# Fitting a nanobody to the helical face of a rubrerythrin domain

A helical surface crowded with charges is an awkward thing to bind. Its polar groups are already well served by water, so a binder has to replace the hydrogen bonds it displaces while reaching the nonpolar patches between them. That is the problem with this target, a rubrerythrin diiron-binding domain-containing protein from Chloroflexota.

Target sequence: MDWLSFLKIMAMEEHAARAKYQLAMDLAEDQELKAFFERLRDEEAFHAQFLEGEYEKLEKKLAAQG

Starting nanobody (VHH): QVQLQESGGGSVQPGGSLTLSCAASGYALRRYAMGWFRQAPGKENEGVAAITSVFKVTTYADSVKGRFTISRDNAKDTVYLRMNSLKPEDTAIYYCASGYYMSDGPRRYDYWGQGTQVTVSS

A model of the two together, with the target as the first chain:
């Protein structure tokens, strides 16, 4: 597995976690629990976006070497 | 600097279709998530759809799923909202927004367009 594939897989796993926390947030009735899931969702969304950016940087670096 | 300008709004009958465009100036757009929001008179700003920068992962509000499609063309620095099967309750000012990561909340977005009016009435 090359590093581009690794970064893409990790980004998609972070998006999957984001989606699960979104579902948990929508279903929770307790406001403190909703806020907890909201924070976790936002952390996963941030991680996912960071990984998407790193994927693009590496992709461009490898293309310039080719 | 990122500047966002919406276009494509207008009046349409129920069941009609419109496509909104959001043109950005600045190459930073392809590093950001993009979202569409709407605000009807007397209501809070509502997240409609969002899309990520590289892998184009999308989310939709339940009220628009199956009817609206967000897409982006990073080469043109443009985001689209294709709206089908429009209903009177879709009447609102639609805003394009840019932020680091996708969110259904408006406070996570740093750059906003001026808005474009969509009116759905018979």
């Amino acid at each position: 597995m090359d590093w581009l594939s690794f970064l893409k897989i990790m980004a998609m796993e972070e998006h999957a976690a984001r989606a699960k926390y979104q579902l948990a947030m929508d279903l929770a009735e307790d406001q403190e629990l909703k806020a907890f899931f909201e924070r976790l969702r936002d952390e996963e969304a941030f991680h996912a976006q960071f990984l998407e950016g790193e994927y693009e940087k590496l992709e461009k670096k490898l293309a310039a070497q080719g | 600097q990122v500047q966002l300008q919406e276009s494509g709004g207008g009046s349409v009958q129920p069941g009609g279709s419109l496509t909104l465009s959001c043109a950005a100036s600045g190459y930073a757009l392809r590093r950001y998530a993009m979202g569409w929001f709407r605000q009807a008179p007397g209501k809070e700003n509502e997240g409609v759809a969002a899309i990520t920068s590289v892998f184009k992962v999308t989310t939709y509000a339940d009220s628009v799923k199956g009817r609206f499609t967000i897409s982006r063309d990073n080469a043109k620095d443009t985001v689209y909202l294709r709206m089908n099967s429009l209903k009177p309750e879709d009447t609102a000012i639609y805003y394009c927004a840019s932020g680091y990561y996708m969110s259904d909340g408006p406070r996570r977005y740093d750059y906003w367009g001026q808005g474009t009016q969509v009116t759905v009435s018979s």

All structures and binding changes here come from computation, with nothing measured. Numbering runs sequentially along each chain, without an antibody scheme. Each mutant is compared with the parent sequence, meaning the best design up to that point.

## Y101→Q

Y101, in the binder's CDR3, lies against target D42, A45 and F46. With glutamine, predicted binding is about the same, and the parent sequence keeps its tyrosine.

Q101 still meets A45 and F46 and hydrogen-bonds to the D42 backbone, while binder R108 gains packing against D42. These contacts may compensate for the missing ring.

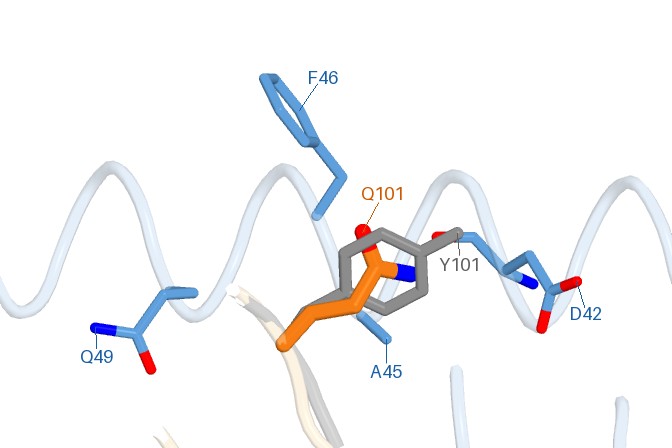
Y101→Q, with the old side chain in gray, the new one in orange, and target D42, A45, F46 and Q49 in blue. Here and below, any dashes link polar atoms that lie close in one sampled model; the discussion ignores those that don't recur across predictions.

## R30→N

In CDR1, R30 holds its positive charge close to that of target K60. Predicted affinity hardly moves with asparagine, so R30 stays.

N30 removes the like-charge pairing and hydrogen-bonds to target E56. Both look helpful, but an exposed hydrogen bond may gain little over one made to water.

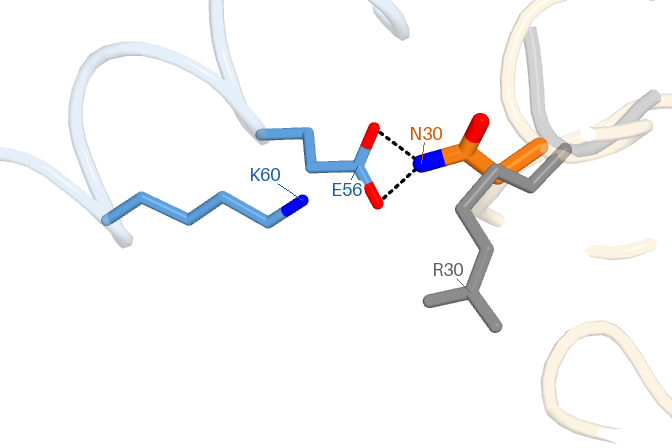
R30→N beside target E56 and K60.

## G105→D

G105 in CDR3 has no lasting contact with the target. Aspartate makes predicted binding stronger, and this mutant becomes the parent sequence.

The contacts do not explain the gain, since D105 merely sits near another acid, target E38. Replacing a flexible glycine might steady the loop, though that is conjecture.

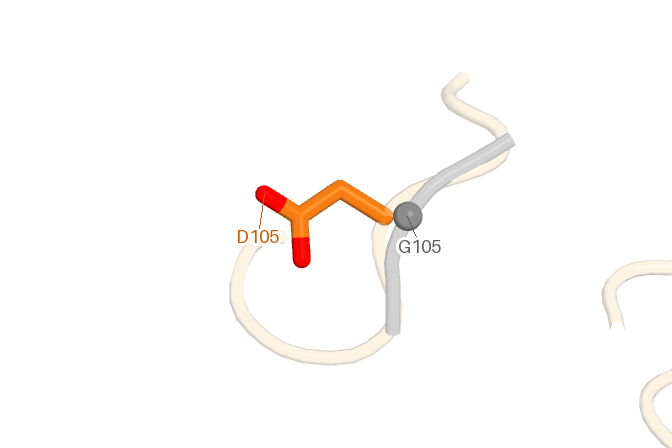
G105→D, with no target residue near enough to draw.

## F55→Y

Binder F55, in CDR2, nestles among target K8, A11, M12, E52 and Y55, and its backbone hydrogen-bonds to E52. Adding a hydroxyl makes predicted affinity fall sharply, so phenylalanine is retained.

The mutant cannot be placed reliably on the target. A plausible inference is that this largely nonpolar niche has neither room nor a partner for the hydroxyl.

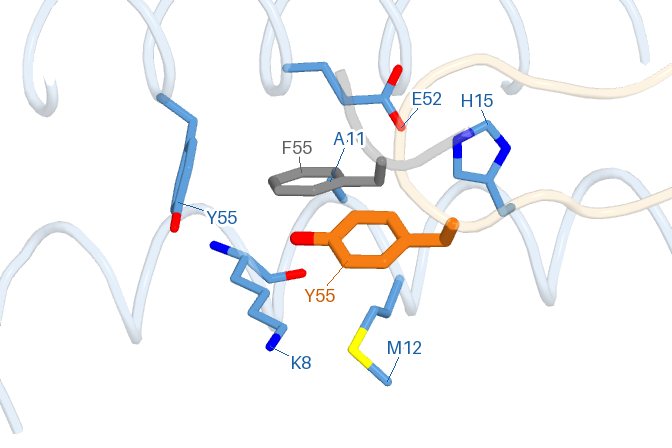
Binder F55→Y among target K8, A11, M12, H15, E52 and Y55.

## M102→Y

M102 in CDR3 rests against target R18. Predicted binding is weaker with tyrosine, and the substitution is dropped.

Y102 actually reaches further, contacting target H15, R18 and A45 and hydrogen-bonding to H15. Contacts alone therefore miss the cost, which might come from fitting a rigid ring where a flexible chain sat.

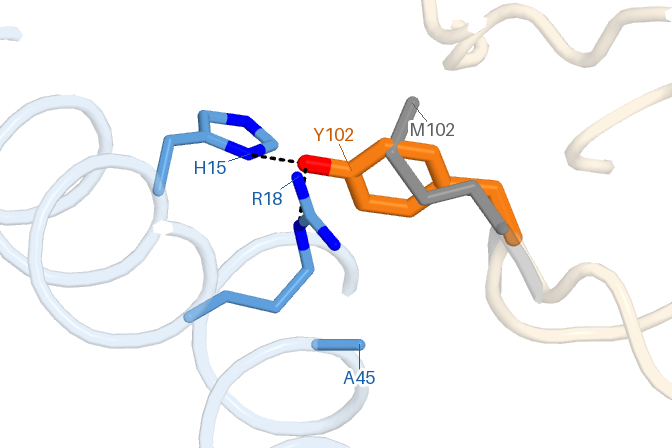
M102→Y with target H15, R18 and A45.

## T52→S

CDR2 residue T52 leans on target H15 and hydrogen-bonds to target E52. Serine keeps the hydroxyl and removes a methyl group. Predicted affinity rises, and S52 joins D105 in the parent sequence.

The H15 contact goes, but the E52 bond remains. Neighboring binder S53 now bonds to E52 through both backbone and side chain, and binder R30 settles against target E56. The smaller residue probably lets the loop seat better around the glutamate.

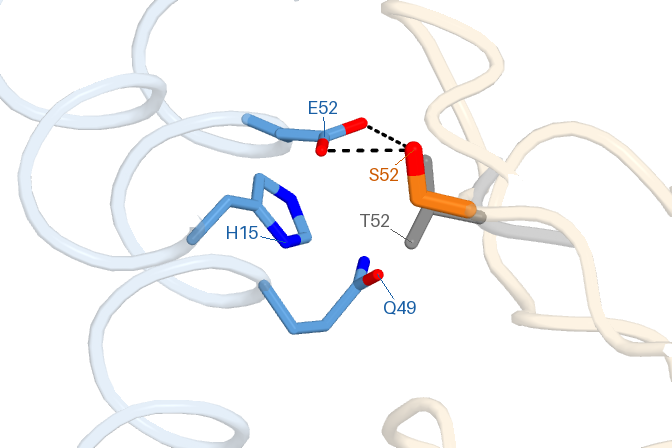
Binder T52→S near target H15, Q49 and E52.

## S52→T/Y100→L/M102→N/D104→E

In the parent sequence, S52 bonds to target E52, Y100 covers target F46 and Q49, M102 meets target R18, and D104 forms a salt bridge with target R41. The combination gives much weaker predicted binding and is discarded.

T52 regains H15, but the binder's S53 side chain loses its bond to E52, and R30 and V54 lose some packing. L100 and N102 only graze the target, and E104 makes no salt bridge despite keeping its charge. Undoing the serine probably contributes, but the other losses cannot be weighed separately.

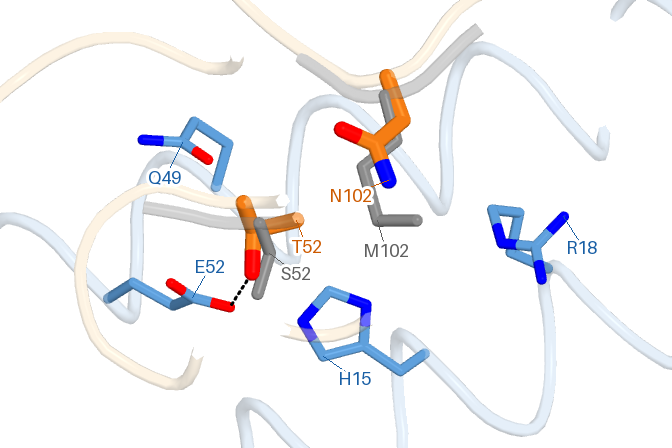
S52→T/M102→N with target H15, R18, Q49 and E52.

## Y100→E/M102→N/P106→L/R108→G

These substitutions all lie in CDR3. Y100 contacts target F46 and Q49, M102 contacts target R18, P106 has no regular partner, and R108 only brushes target D42 in this parent sequence. Predicted affinity falls steeply, and none is kept.

E100 retains F46, N102 makes only glancing contacts, and L106 and G108 do not engage. Binder D105 now also lies near target D42. Adding an acid and removing an arginine may leave the loop too negative for this acidic stretch of helix.

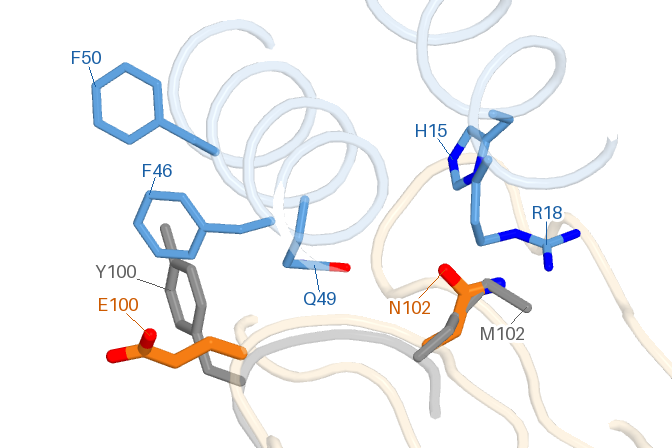
Y100→E/M102→N against target H15, R18, F46, Q49 and F50.

## Y100→E/M102→N/R107→S/R108→G

Here P106 stays and binder R107, which has no stable target contact, changes instead. Y100, M102 and R108 start from the contacts just described. Predicted binding is far weaker, leaving the parent sequence unchanged.

E100 again meets target F46, while the other new residues find no steady partner. P106→L is thus unnecessary for a large loss. Suspicion falls on the shared substitutions and the more negative loop, without singling out a position.

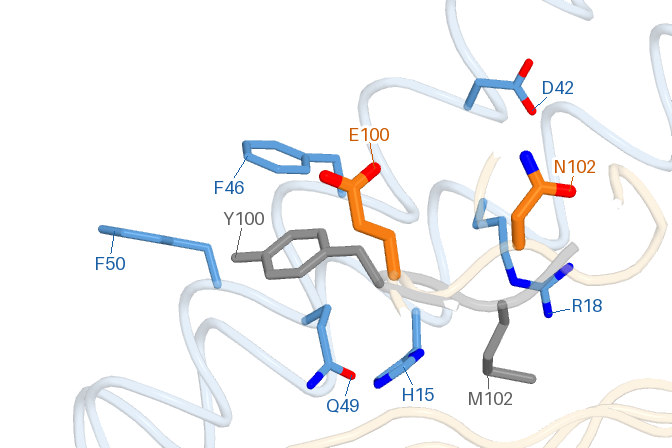
Y100→E/M102→N with target H15, R18, D42, F46, Q49 and F50.

## S52→T/Y100→L/M102→T/D105→G

This mutant reverts S52, which bonds to target E52, and D105, which lies near target E38. It also replaces Y100 and M102, the partners of target F46, Q49 and R18. The result is a large fall in predicted affinity, and the mutant is set aside.

No dependable bound structure emerges. Reversing two favorable substitutions is a likely part of the cause, with an unknown share from the other two.

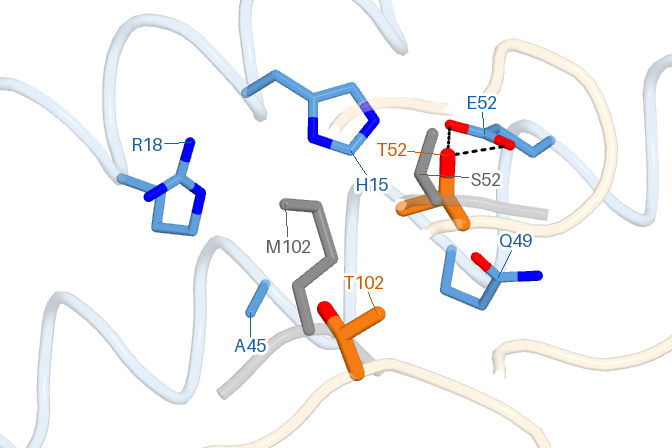
S52→T/M102→T near target H15, R18, A45, Q49 and E52.

## R30→Y/Y32→R/T59→I/Y100→R

Binder R30 now packs and forms a salt bridge with target E56, still close to K60. Y32 has no steady contact, T59 skims target R18, and Y100 lies on target F46 and Q49. Predicted binding is stronger, and all four substitutions enter the parent sequence.

The new side chains touch the target only lightly: Y30 at E56 and K60, R32 at Q49, I59 at R18, and R100 at F46 and Q49. The visible gain is at unchanged binder R31, which lies against target G53, hydrogen-bonds to its backbone and forms a salt bridge with target E54. Meanwhile, binder S53 loses its side-chain bond to E52, and M102 loses its packing against R18.

A repositioned CDR1 and extra positive charge could both help, but no single substitution can be credited.

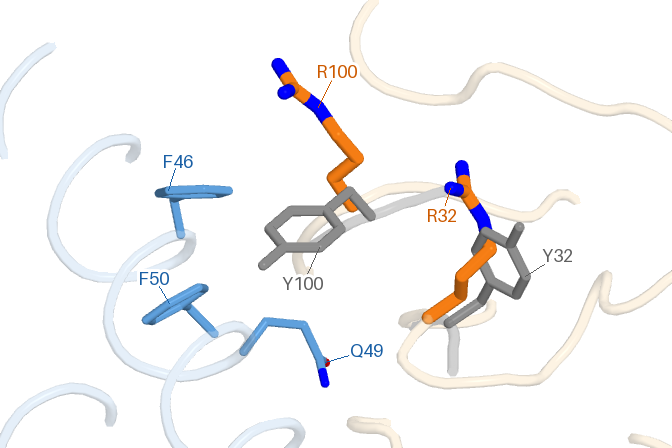
Y100→R/Y32→R beside target F46, Q49 and F50.

## S52→R

Arginine replaces the binder serine that hydrogen-bonds to target E52. Predicted affinity falls a long way, so serine remains.

A salt bridge looks possible on paper, yet no convincing bound arrangement is found. The long side chain probably cannot fit where even threonine is less favorable than serine.

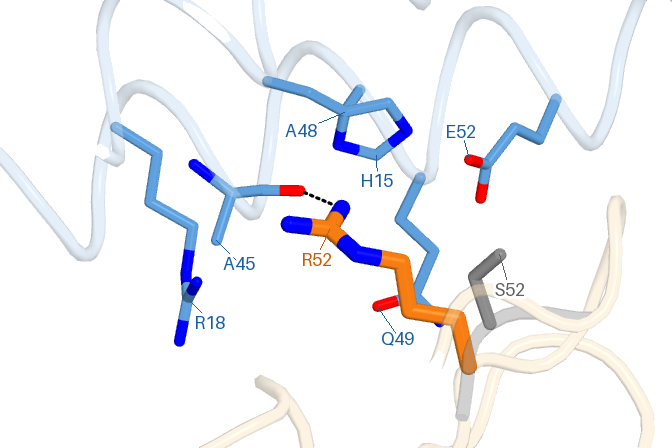
S52→R among target H15, R18, A45, A48, Q49 and E52.

## S52→K

Lysine offers a slimmer positive group in place of the same hydroxyl contact with target E52. Predicted binding is much weaker, and the parent sequence stands.

The complex is too uncertain to read contacts from. As with arginine, excess length likely outweighs any charge attraction.

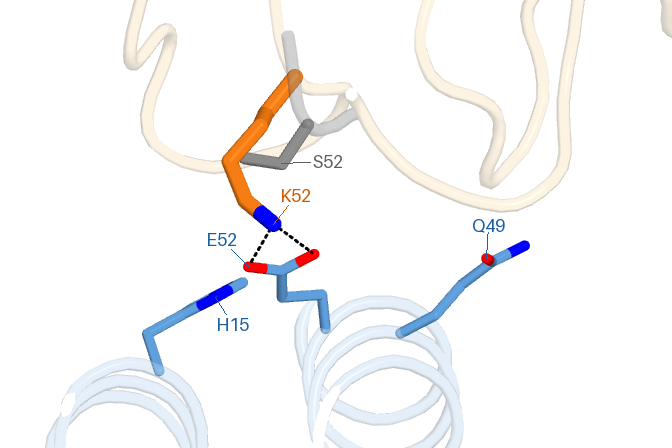
S52→K with target H15, Q49 and E52.

## I59→K/R100→N/Y101→R/D104→P

I59 lightly touches target R18, and R100 does the same at target F46 and Q49. Y101 covers target D42, A45 and F46, while D104 pairs with target R41. Replacing them together makes predicted affinity fall heavily, and nothing carries forward.

There is no trustworthy pose to inspect. Losing the ring and the salt bridge could each matter, as could proline's constraint on the CDR3 backbone.

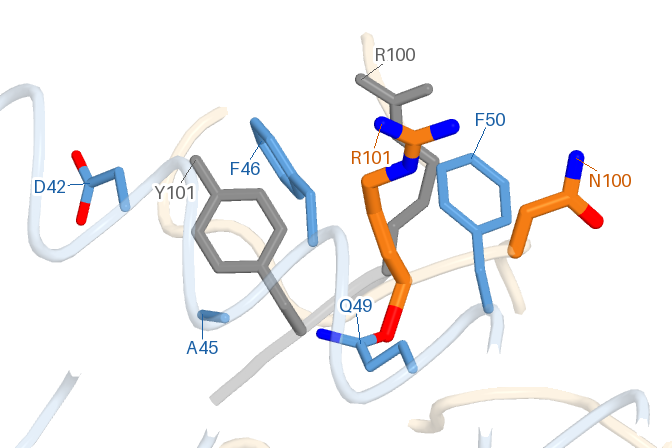
Y101→R/R100→N against target D42, A45, F46, Q49 and F50.

## S52→D

Aspartate puts a short acidic side chain where binder S52 bonds to target E52. Far weaker predicted binding follows, and serine is kept.

D52 hydrogen-bonds to target H15 and presses against both H15 and E52, bringing two carboxylates together. Elsewhere, binder R31 trades its bond to the target G53 backbone for one to F50, binder A33 takes over from S53 a backbone bond to target Q49, and M102 regains target R18. Repulsion at E52 probably outweighs these new contacts.

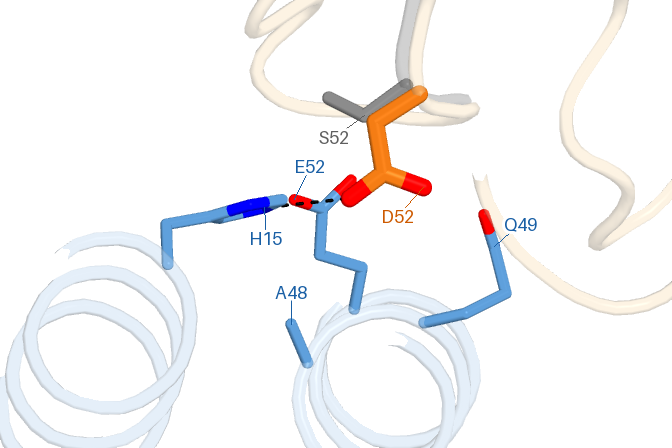
S52→D beside target H15, A48, Q49 and E52.

## F55→R

Arginine replaces the binder ring that sits among target K8, A11, M12, E52 and Y55. Predicted affinity falls greatly, so F55 stays.

The mutant has no reliable placement. Together with the tyrosine result, this suggests that the niche prefers a nonpolar ring to a side chain with a polar or charged tip.

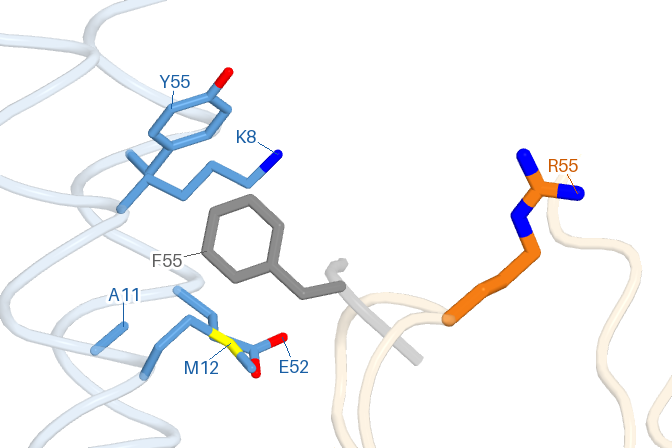
Binder F55→R, laid onto the parent sequence's pose, with target K8, A11, M12, E52 and Y55.

## The resulting design and what this target wants

The best design overall carries R30→Y/Y32→R/T52→S/T59→I/Y100→R/G105→D, and its predicted binding is much stronger than that of the starting nanobody. Its interface is modelled with confidence.

Final sequence: QVQLQESGGGSVQPGGSLTLSCAASGYALYRRAMGWFRQAPGKENEGVAAISSVFKVTIYADSVKGRFTISRDNAKDTVYLRMNSLKPEDTAIYYCASGRYMSDDPRRYDYWGQGTQVTVSS

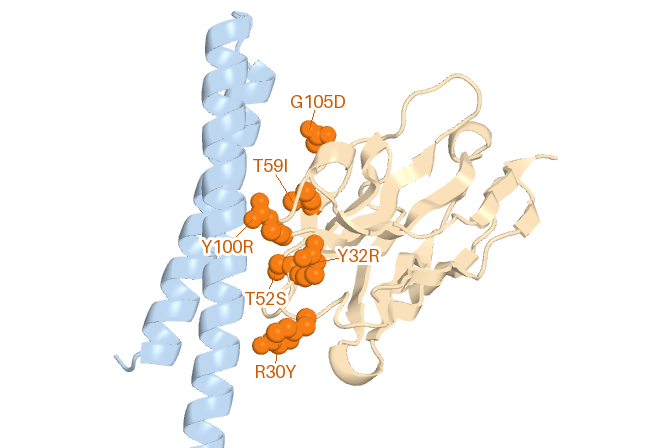
The whole final complex, with the target in pale blue, the binder in pale orange and side chains that differ from the start as orange spheres.

The predictions favor a closely fitted CDR2 built around target E52, which takes hydrogen bonds from binder S52 and the backbones of S53, V54 and F55. Binder position 52 does best with a small, neutral hydroxyl side chain, and position 55 with phenylalanine. Binder V54 adds nonpolar packing at target Y55 and E56, as V57 does at target M12 and H15.

Around that core, the favored design pairs opposite charges: binder R31 with target E54, D104 with target R41, and R108 with target D42. Binder Y101 covers target A45 and F46, although glutamine does about as well. Aspartate is preferred to glycine at 105, and methionine to tyrosine at 102, for reasons the contacts leave open. Position 100 need not be aromatic, at least alongside the other substitutions kept here.

The predictions argue against bulk or charge at binder position 52, against a polar tip at 55 and, less certainly, against combinations that strip arginines from CDR3 while adding an acid at 100.